The target was an archaeal citrate lyase acyl carrier protein.

Target sequence: MPDEKLVKEGVAGTDKKMDLIVTIFPGKGGIEVEVEGKDVEFFGEDIKRVTAETLKEMGIENAKVKIVERSPLDFTIRARVRAAALRAMGVEE

Starting minibinder: SNIEEILEKFMEESLEYLKKDLKKAKKKHKKGKISNKKLKQIYKQLKEVLRDLISILKVIDSPEAKIIRKKFEDFLKEVEKLD

A model of the two together, with the target as the first chain:
Amino acid sequence: MPDEKLVKEGVAGTDKKMDLIVTIFPGKGGIEVEVEGKDVEFFGEDIKRVTAETLKEMGIENAKVKIVERSPLDFTIRARVRAAALRAMGVEE
Amino acid sequence: SNIEEILEKFMEESLEYLKKDLKKAKKKHKKGKISNKKLKQIYKQLKEVLRDLISILKVIDSPEAKIIRKKFEDFLKEVEKLD
């Protein structure tokens, strides 16, 4: 039985200022985070770090993550990653 | 299920972090380290993320999720009074 908690694509967030769009897919071989956006040179590494930390805290050790950022605050990154991950676990509206 | 127990822990921790982040933002604002505009943006963003997390909790039909959801809804009301 796979110990992978992620079963589908999960999406959260918006393209508004100070936000990000997070898309999470089931993955293999660790947590892989791709970040793009106009300020990615300045914020990309921090966004990757907070994203990976958040997923690990949730017990998710394998995921593919795509992020389009608009200069998010750390709490926004955490909340959107959690929402996207929960949706990727099969919790749907 | 085991997913519901994991969810309860994550959501409780998430709420605690969000409350701490609000306190930090208000403290920085009182000290003049962030502007009124920045604080208003933080309130707006906090409300939006709370609404999204509440929407997820509404889908889960368990007593634990209902208790956690009420805690989130109460905190959202607190933030709404500040903005």

Every structure here was modelled, so each effect on binding is a prediction rather than a measurement.

## Design 1

We begin with two replacements in the binder's second helix, Gln41Phe and Val59Ser. Gln41 lay against the target's Met18, and Val59 against its Val91, Glu92 and Glu93.

Computed binding went up sharply, making this the parent, the design on which subsequent replacements were made. Phe41 still met Met18, while Ser59 touched only Glu92. Serine may suit that acidic neighborhood better, but either replacement could have been responsible.

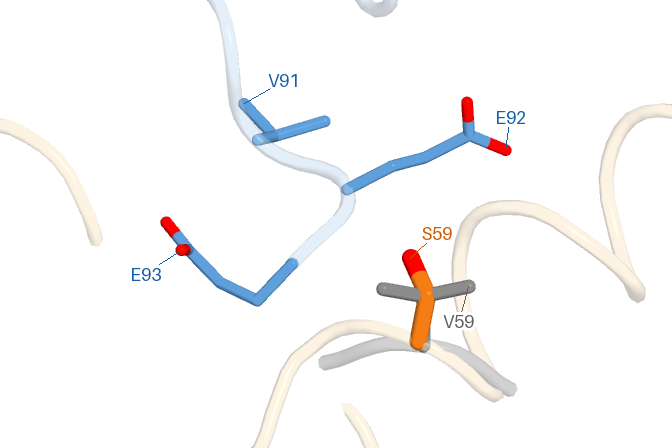
Val59Ser beside the target's Val91, Glu92 and Glu93, with the old side chain gray, the new one orange and target residues blue. Throughout, dashed lines are the polar contacts of just the one model drawn; a bond that most other predictions lack is treated as absent in the text.

## Design 2

Next came Gln45Tyr and Glu48Tyr. Gln45 touched the target's Phe75 and hydrogen-bonded to Thr76 and the Met18 backbone. Glu48 sat near the like-charged Asp19.

This design ranked far worse, with no reliable placement on the target. Two bulky rings may have crowded the site and cost the glutamine's hydrogen bonds.

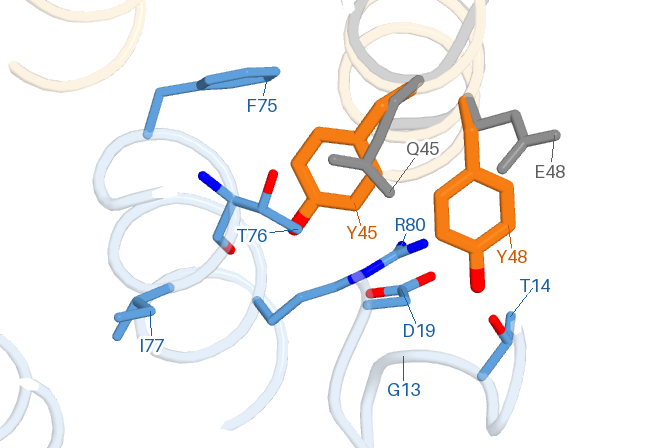
Gln45Tyr and Glu48Tyr laid onto the parent's pose, near the target's Asp19, Phe75 and Thr76.

## Design 3

Asn2Arg changed a residue at the start of the first helix that had no lasting target contact.

Computed binding hardly moved, and the parent stayed. Arginine reached the backbone of the target's Lys5 and Met89, but such peripheral hydrogen bonds may offer little over bonds to water.

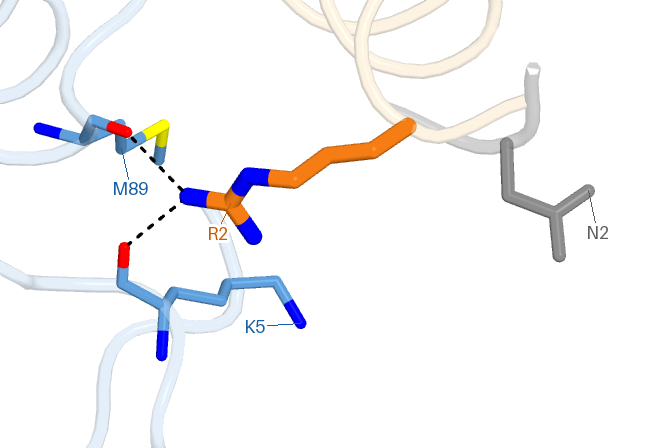
Asn2Arg near the target's Lys5 and Met89, with the old binder laid onto the new pose.

## Design 4

Asp21Glu lengthened a first-helix acid that touched the target's Phe75 and formed a salt bridge with Arg78.

The predicted effect was neutral, so Asp21 remained. Glutamate kept the Phe75 contact without the bridge, suggesting that this charge pair was dispensable.

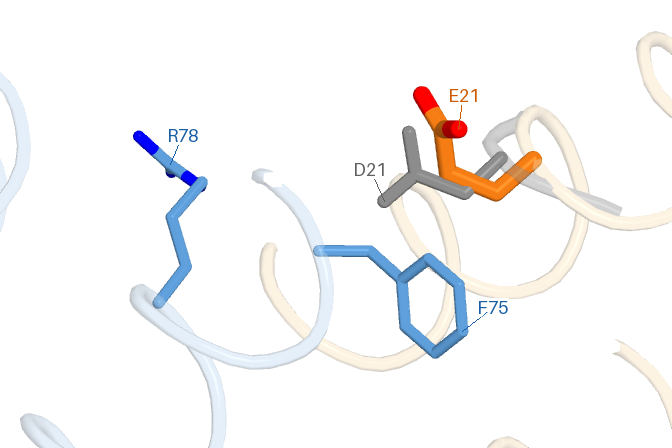
Asp21Glu beside the target's Phe75 and Arg78.

## Design 5

Leu7Gln was paired with Ile42Leu. In the parent, Leu7 in the first helix had no steady partner, while Ile42 in the second rested on the target's Leu73 and Phe75.

The modelled interface deteriorated severely, leaving the binder's position uncertain. A polar group near hydrophobic surface, or altered branching against Phe75, could have been the cause.

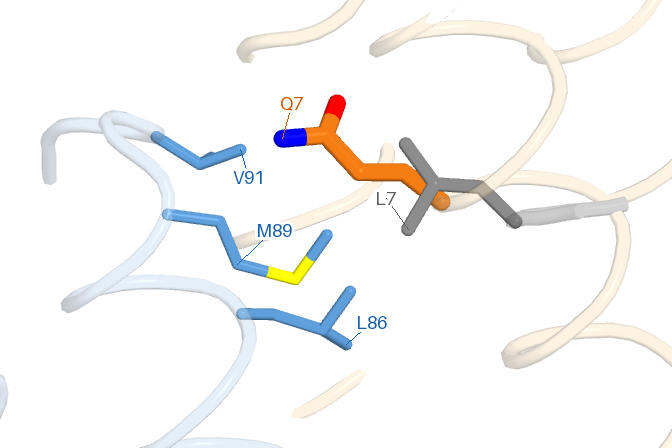
Leu7Gln near the target's Leu86, Met89 and Val91.

## Design 6

Ile56Asp put a charge into the second helix, where isoleucine nestled against the target's Ala83, Leu86, Arg87 and Glu92.

This was expected to reduce affinity greatly, and no dependable binding arrangement emerged. The likely problem was trading a large hydrophobic side chain for a short acid that is costly to bury.

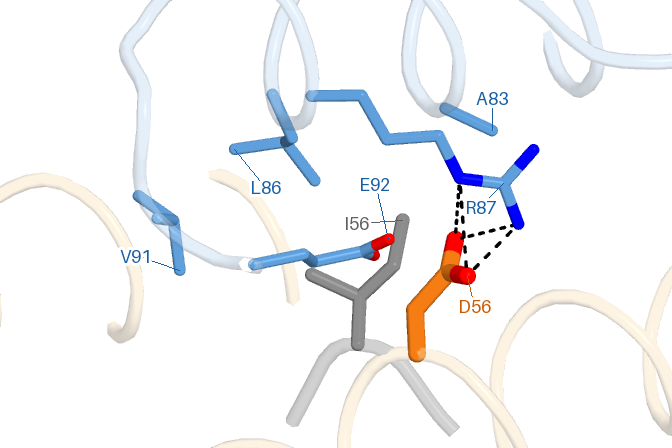
Ile56Asp among the target's Ala83, Leu86, Arg87, Val91 and Glu92.

## Design 7

Leu7Ala shortened the leucine that lacked a steady target contact.

The modelled interface improved, and this became the parent. Alanine only grazed the target's Leu86, Met89 and Val91, but the binder's Ile3 now met Met89, Ile6 met Lys5, and Ser59 hydrogen-bonded to the Val91 backbone. Removing bulk probably let the helices settle against the target.

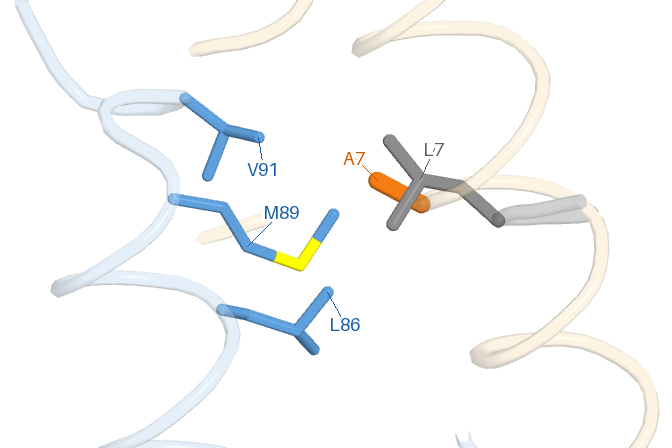
Ala7 in place of Leu7, facing the target's Leu86, Met89 and Val91.

## Design 8

Ser14Thr and Tyr17Glu both lay in the first helix, facing the target's Arg82. The serine hydrogen-bonded to it, and the tyrosine leaned on it.

The design ranked level with the parent and was set aside. Thr14 preserved the hydrogen bond. Glu17 formed salt bridges with Arg78 and Arg82, perhaps offset by its proximity to the target's acidic Glu57.

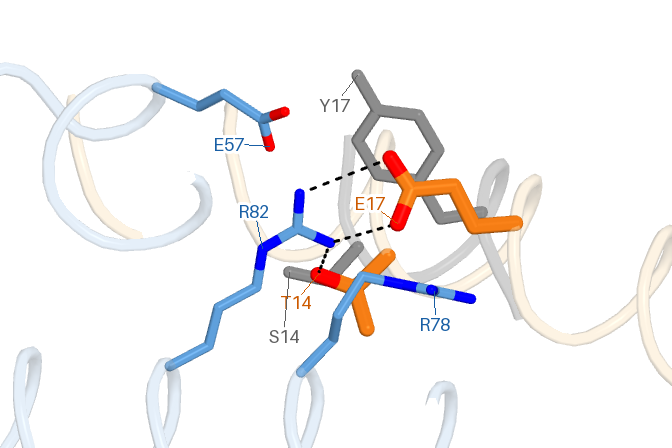
Tyr17Glu and Ser14Thr near the target's Glu57, Arg78 and Arg82.

## Design 9

Here Ala7Val, Phe41Tyr, Ile42Leu and Ser55Glu came together. On the target, Ala7 brushed Leu86, Met89 and Val91, Phe41 touched Met18, Ile42 covered Leu73 and Phe75, and Ser55 skimmed Arg87 and Glu92.

Computed binding went down steeply. Val7 pressed on Met89 and Val91, Tyr41 added Lys17, Leu42 kept the same partners, and Glu55 grazed Glu92. The binder's Ile3 and Ile6 lost Met89, and Ser14 lost its bond to Arg82, so valine may have displaced the first helix. Ile42Leu, shared with design 5, was also suspect, though never tested alone.

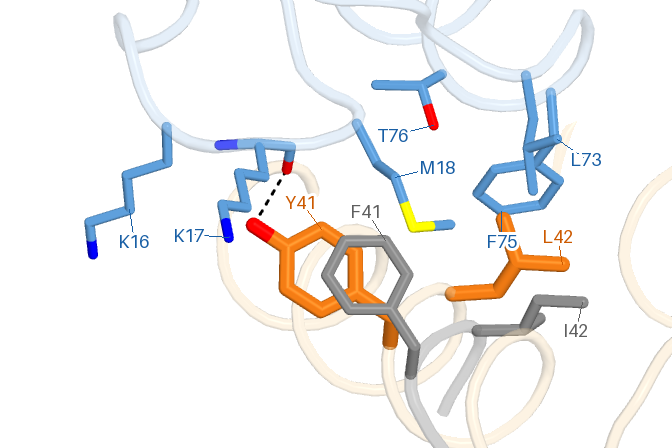
Phe41Tyr and Ile42Leu near the target's Lys17, Met18, Leu73 and Phe75.

## Design 10

Tyr17Glu now appeared by itself, removing the ring that lay on the target's Arg82.

Predicted affinity was essentially unchanged, and the parent stood. The bridges to Arg78 and Arg82 formed again, apparently just compensating for lost packing and repulsion from Glu57.

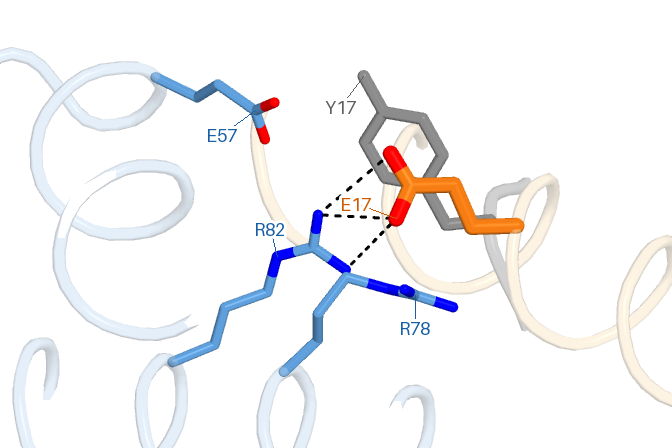
Tyr17Glu among the target's Glu57, Arg78 and Arg82.

## Design 11

Lys38Arg and Leu46Pro altered the second helix. Lys38 scarcely reached the target's Leu73, while Leu46 sat on Phe75.

The predicted effect was strongly negative. Arg38 made only glancing contact with Met18 and Leu73, and Pro46 still touched Phe75. Proline was the likelier culprit, since it cannot donate the backbone hydrogen bond a helix needs.

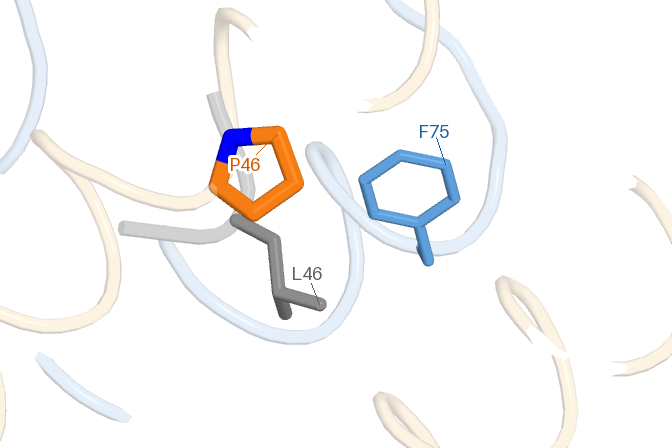
Leu46Pro against the target's Phe75.

## Design 12

This design combined Ile3Val, Tyr17Glu, Asp21Ala and Phe41Gln. Ile3 touched the target's Met89, Tyr17 its Arg82, Asp21 its Phe75 and Arg78, and Phe41 its Met18.

It ranked better and took over as the parent. Val3, Ala21 and the restored Gln41 retained Met89, Phe75 and Met18 respectively. Glu17 bridged both arginines, and the binder's Phe10 gained contact with Glu57 and Arg82. Because Tyr17Glu alone had been neutral, the other replacements presumably mattered. Perhaps removing Asp21 spared Glu17 a competing acid while leaving a nonpolar group beside Phe75.

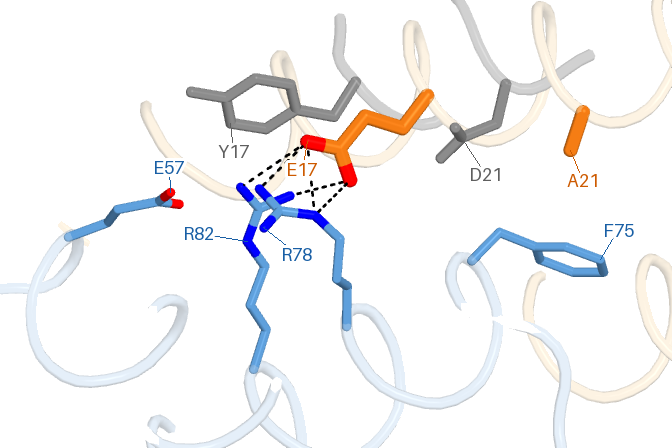
Tyr17Glu and Asp21Ala near the target's Glu57, Phe75, Arg78 and Arg82.

## Design 13

Val3Leu enlarged a first-helix residue resting on the target's Met89.

Computed binding held steady, and valine was kept. Leucine additionally reached Val91, while the binder's Ser55 lost a hydrogen bond to Glu92. This edge seemed tolerant of hydrophobic size.

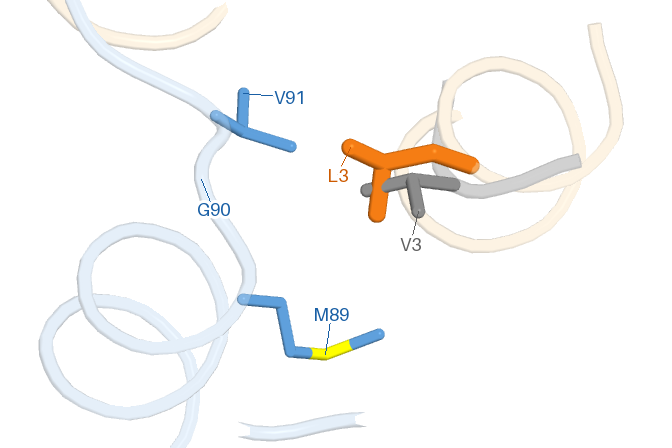
Val3Leu beside the target's Met89, Gly90 and Val91.

## Design 14

Ser59Gln replaced the serine that touched the target's Glu92 and hydrogen-bonded to the Val91 backbone.

The ranking was about the same, so the parent remained. Glutamine gave up that bond but lay along Glu92 and Glu93, suggesting that either polar side chain could serve.

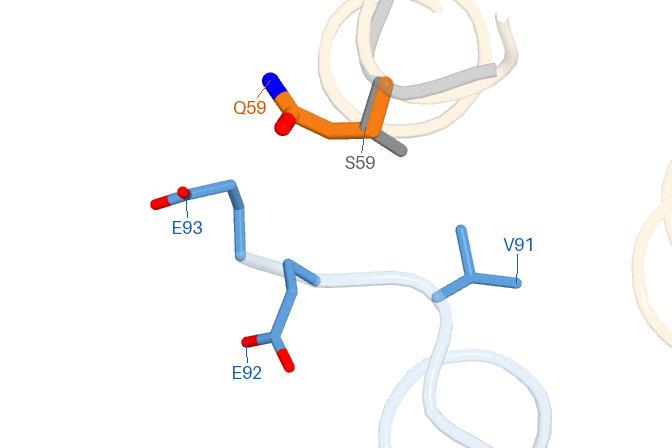
Ser59Gln near the target's Val91, Glu92 and Glu93.

## Design 15

Ile56Ala trimmed the side chain lying against the target's Ala83 and Arg87.

Computed binding fell a long way. Alanine still touched both, and Leu86 too, but probably filled the space poorly. Taken with the aspartate result, this pointed to a need for hydrophobic bulk.

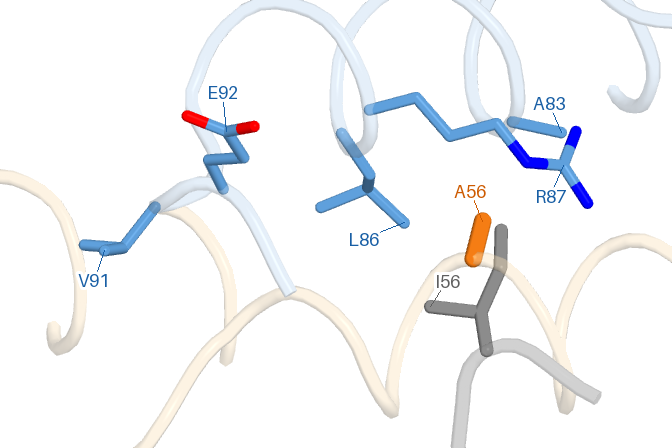
Ile56Ala facing the target's Ala83, Leu86 and Arg87.

## Design 16

Phe10Glu, Glu17Lys, Leu18Ile and Gln45Ser spanned both helices. Phe10 covered the target's Glu57, Met58 and Arg82, and Glu17 bridged Arg78 and Arg82. Leu18 touched Phe75, while Gln45 lay against Phe75 and Thr76 and hydrogen-bonded to Asp19.

The modelled interface deteriorated badly. Glu10 paired with Arg82 and Lys17 with Glu57, but the lysine also brought positive charge near Arg82, which lost its bonds to the binder's Glu13 and Ser14. Ile18 and Ser45 made only faint contacts. Poorer packing and reversed charge may both have contributed.

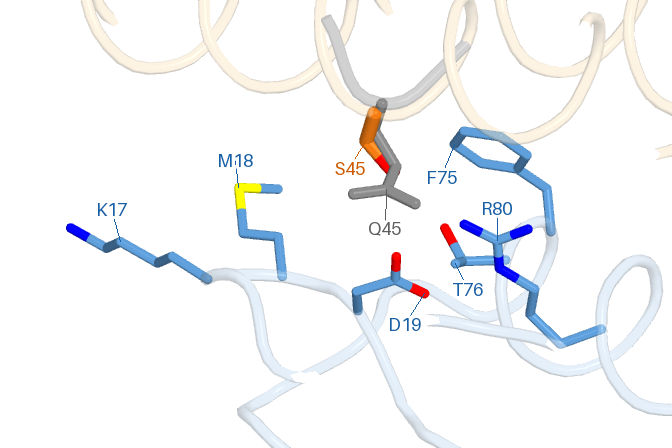
Gln45Ser near the target's Met18, Asp19, Phe75 and Thr76.

## What the target wanted

The best was design 12, which ranked far above the start and had a confidently predicted interface. It carried Ile3Val, Leu7Ala, Tyr17Glu, Asp21Ala and Val59Ser.

Final sequence: SNVEEIAEKFMEESLEELKKALKKAKKKHKKGKISNKKLKQIYKQLKEVLRDLISILKSIDSPEAKIIRKKFEDFLKEVEKLD

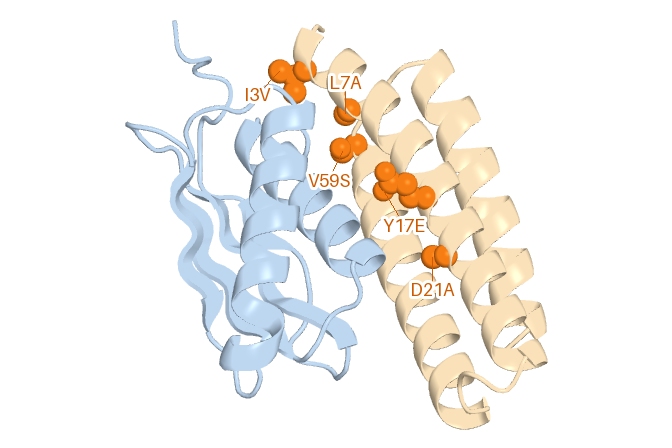
The final complex, with the target pale blue, the binder pale orange and side chains differing from the start as orange spheres.

The clearest predicted preferences were a large hydrophobic residue at binder position 56, against the target's Ala83 and Arg87, and a small one at 7, beside Leu86. Valine or leucine served at 3, and serine or glutamine at 59.

With less direct evidence, the predictions favored surrounding the target's Phe75 with the binder's Leu18, Ala21, Ile42 and Leu46, keeping Gln45 beside Asp19, and keeping Phe10 over Met58. The target's Arg82 was met by Glu13, Ser14 and Glu17, and its Arg80 and Arg87 by Asp52, although extra salt bridges alone brought no predicted gain.

The predictions argued against shrinking or charging position 56 and, from combined replacements only, against proline at 46, leucine at 42, lysine at 17 and paired tyrosines at 45 and 48.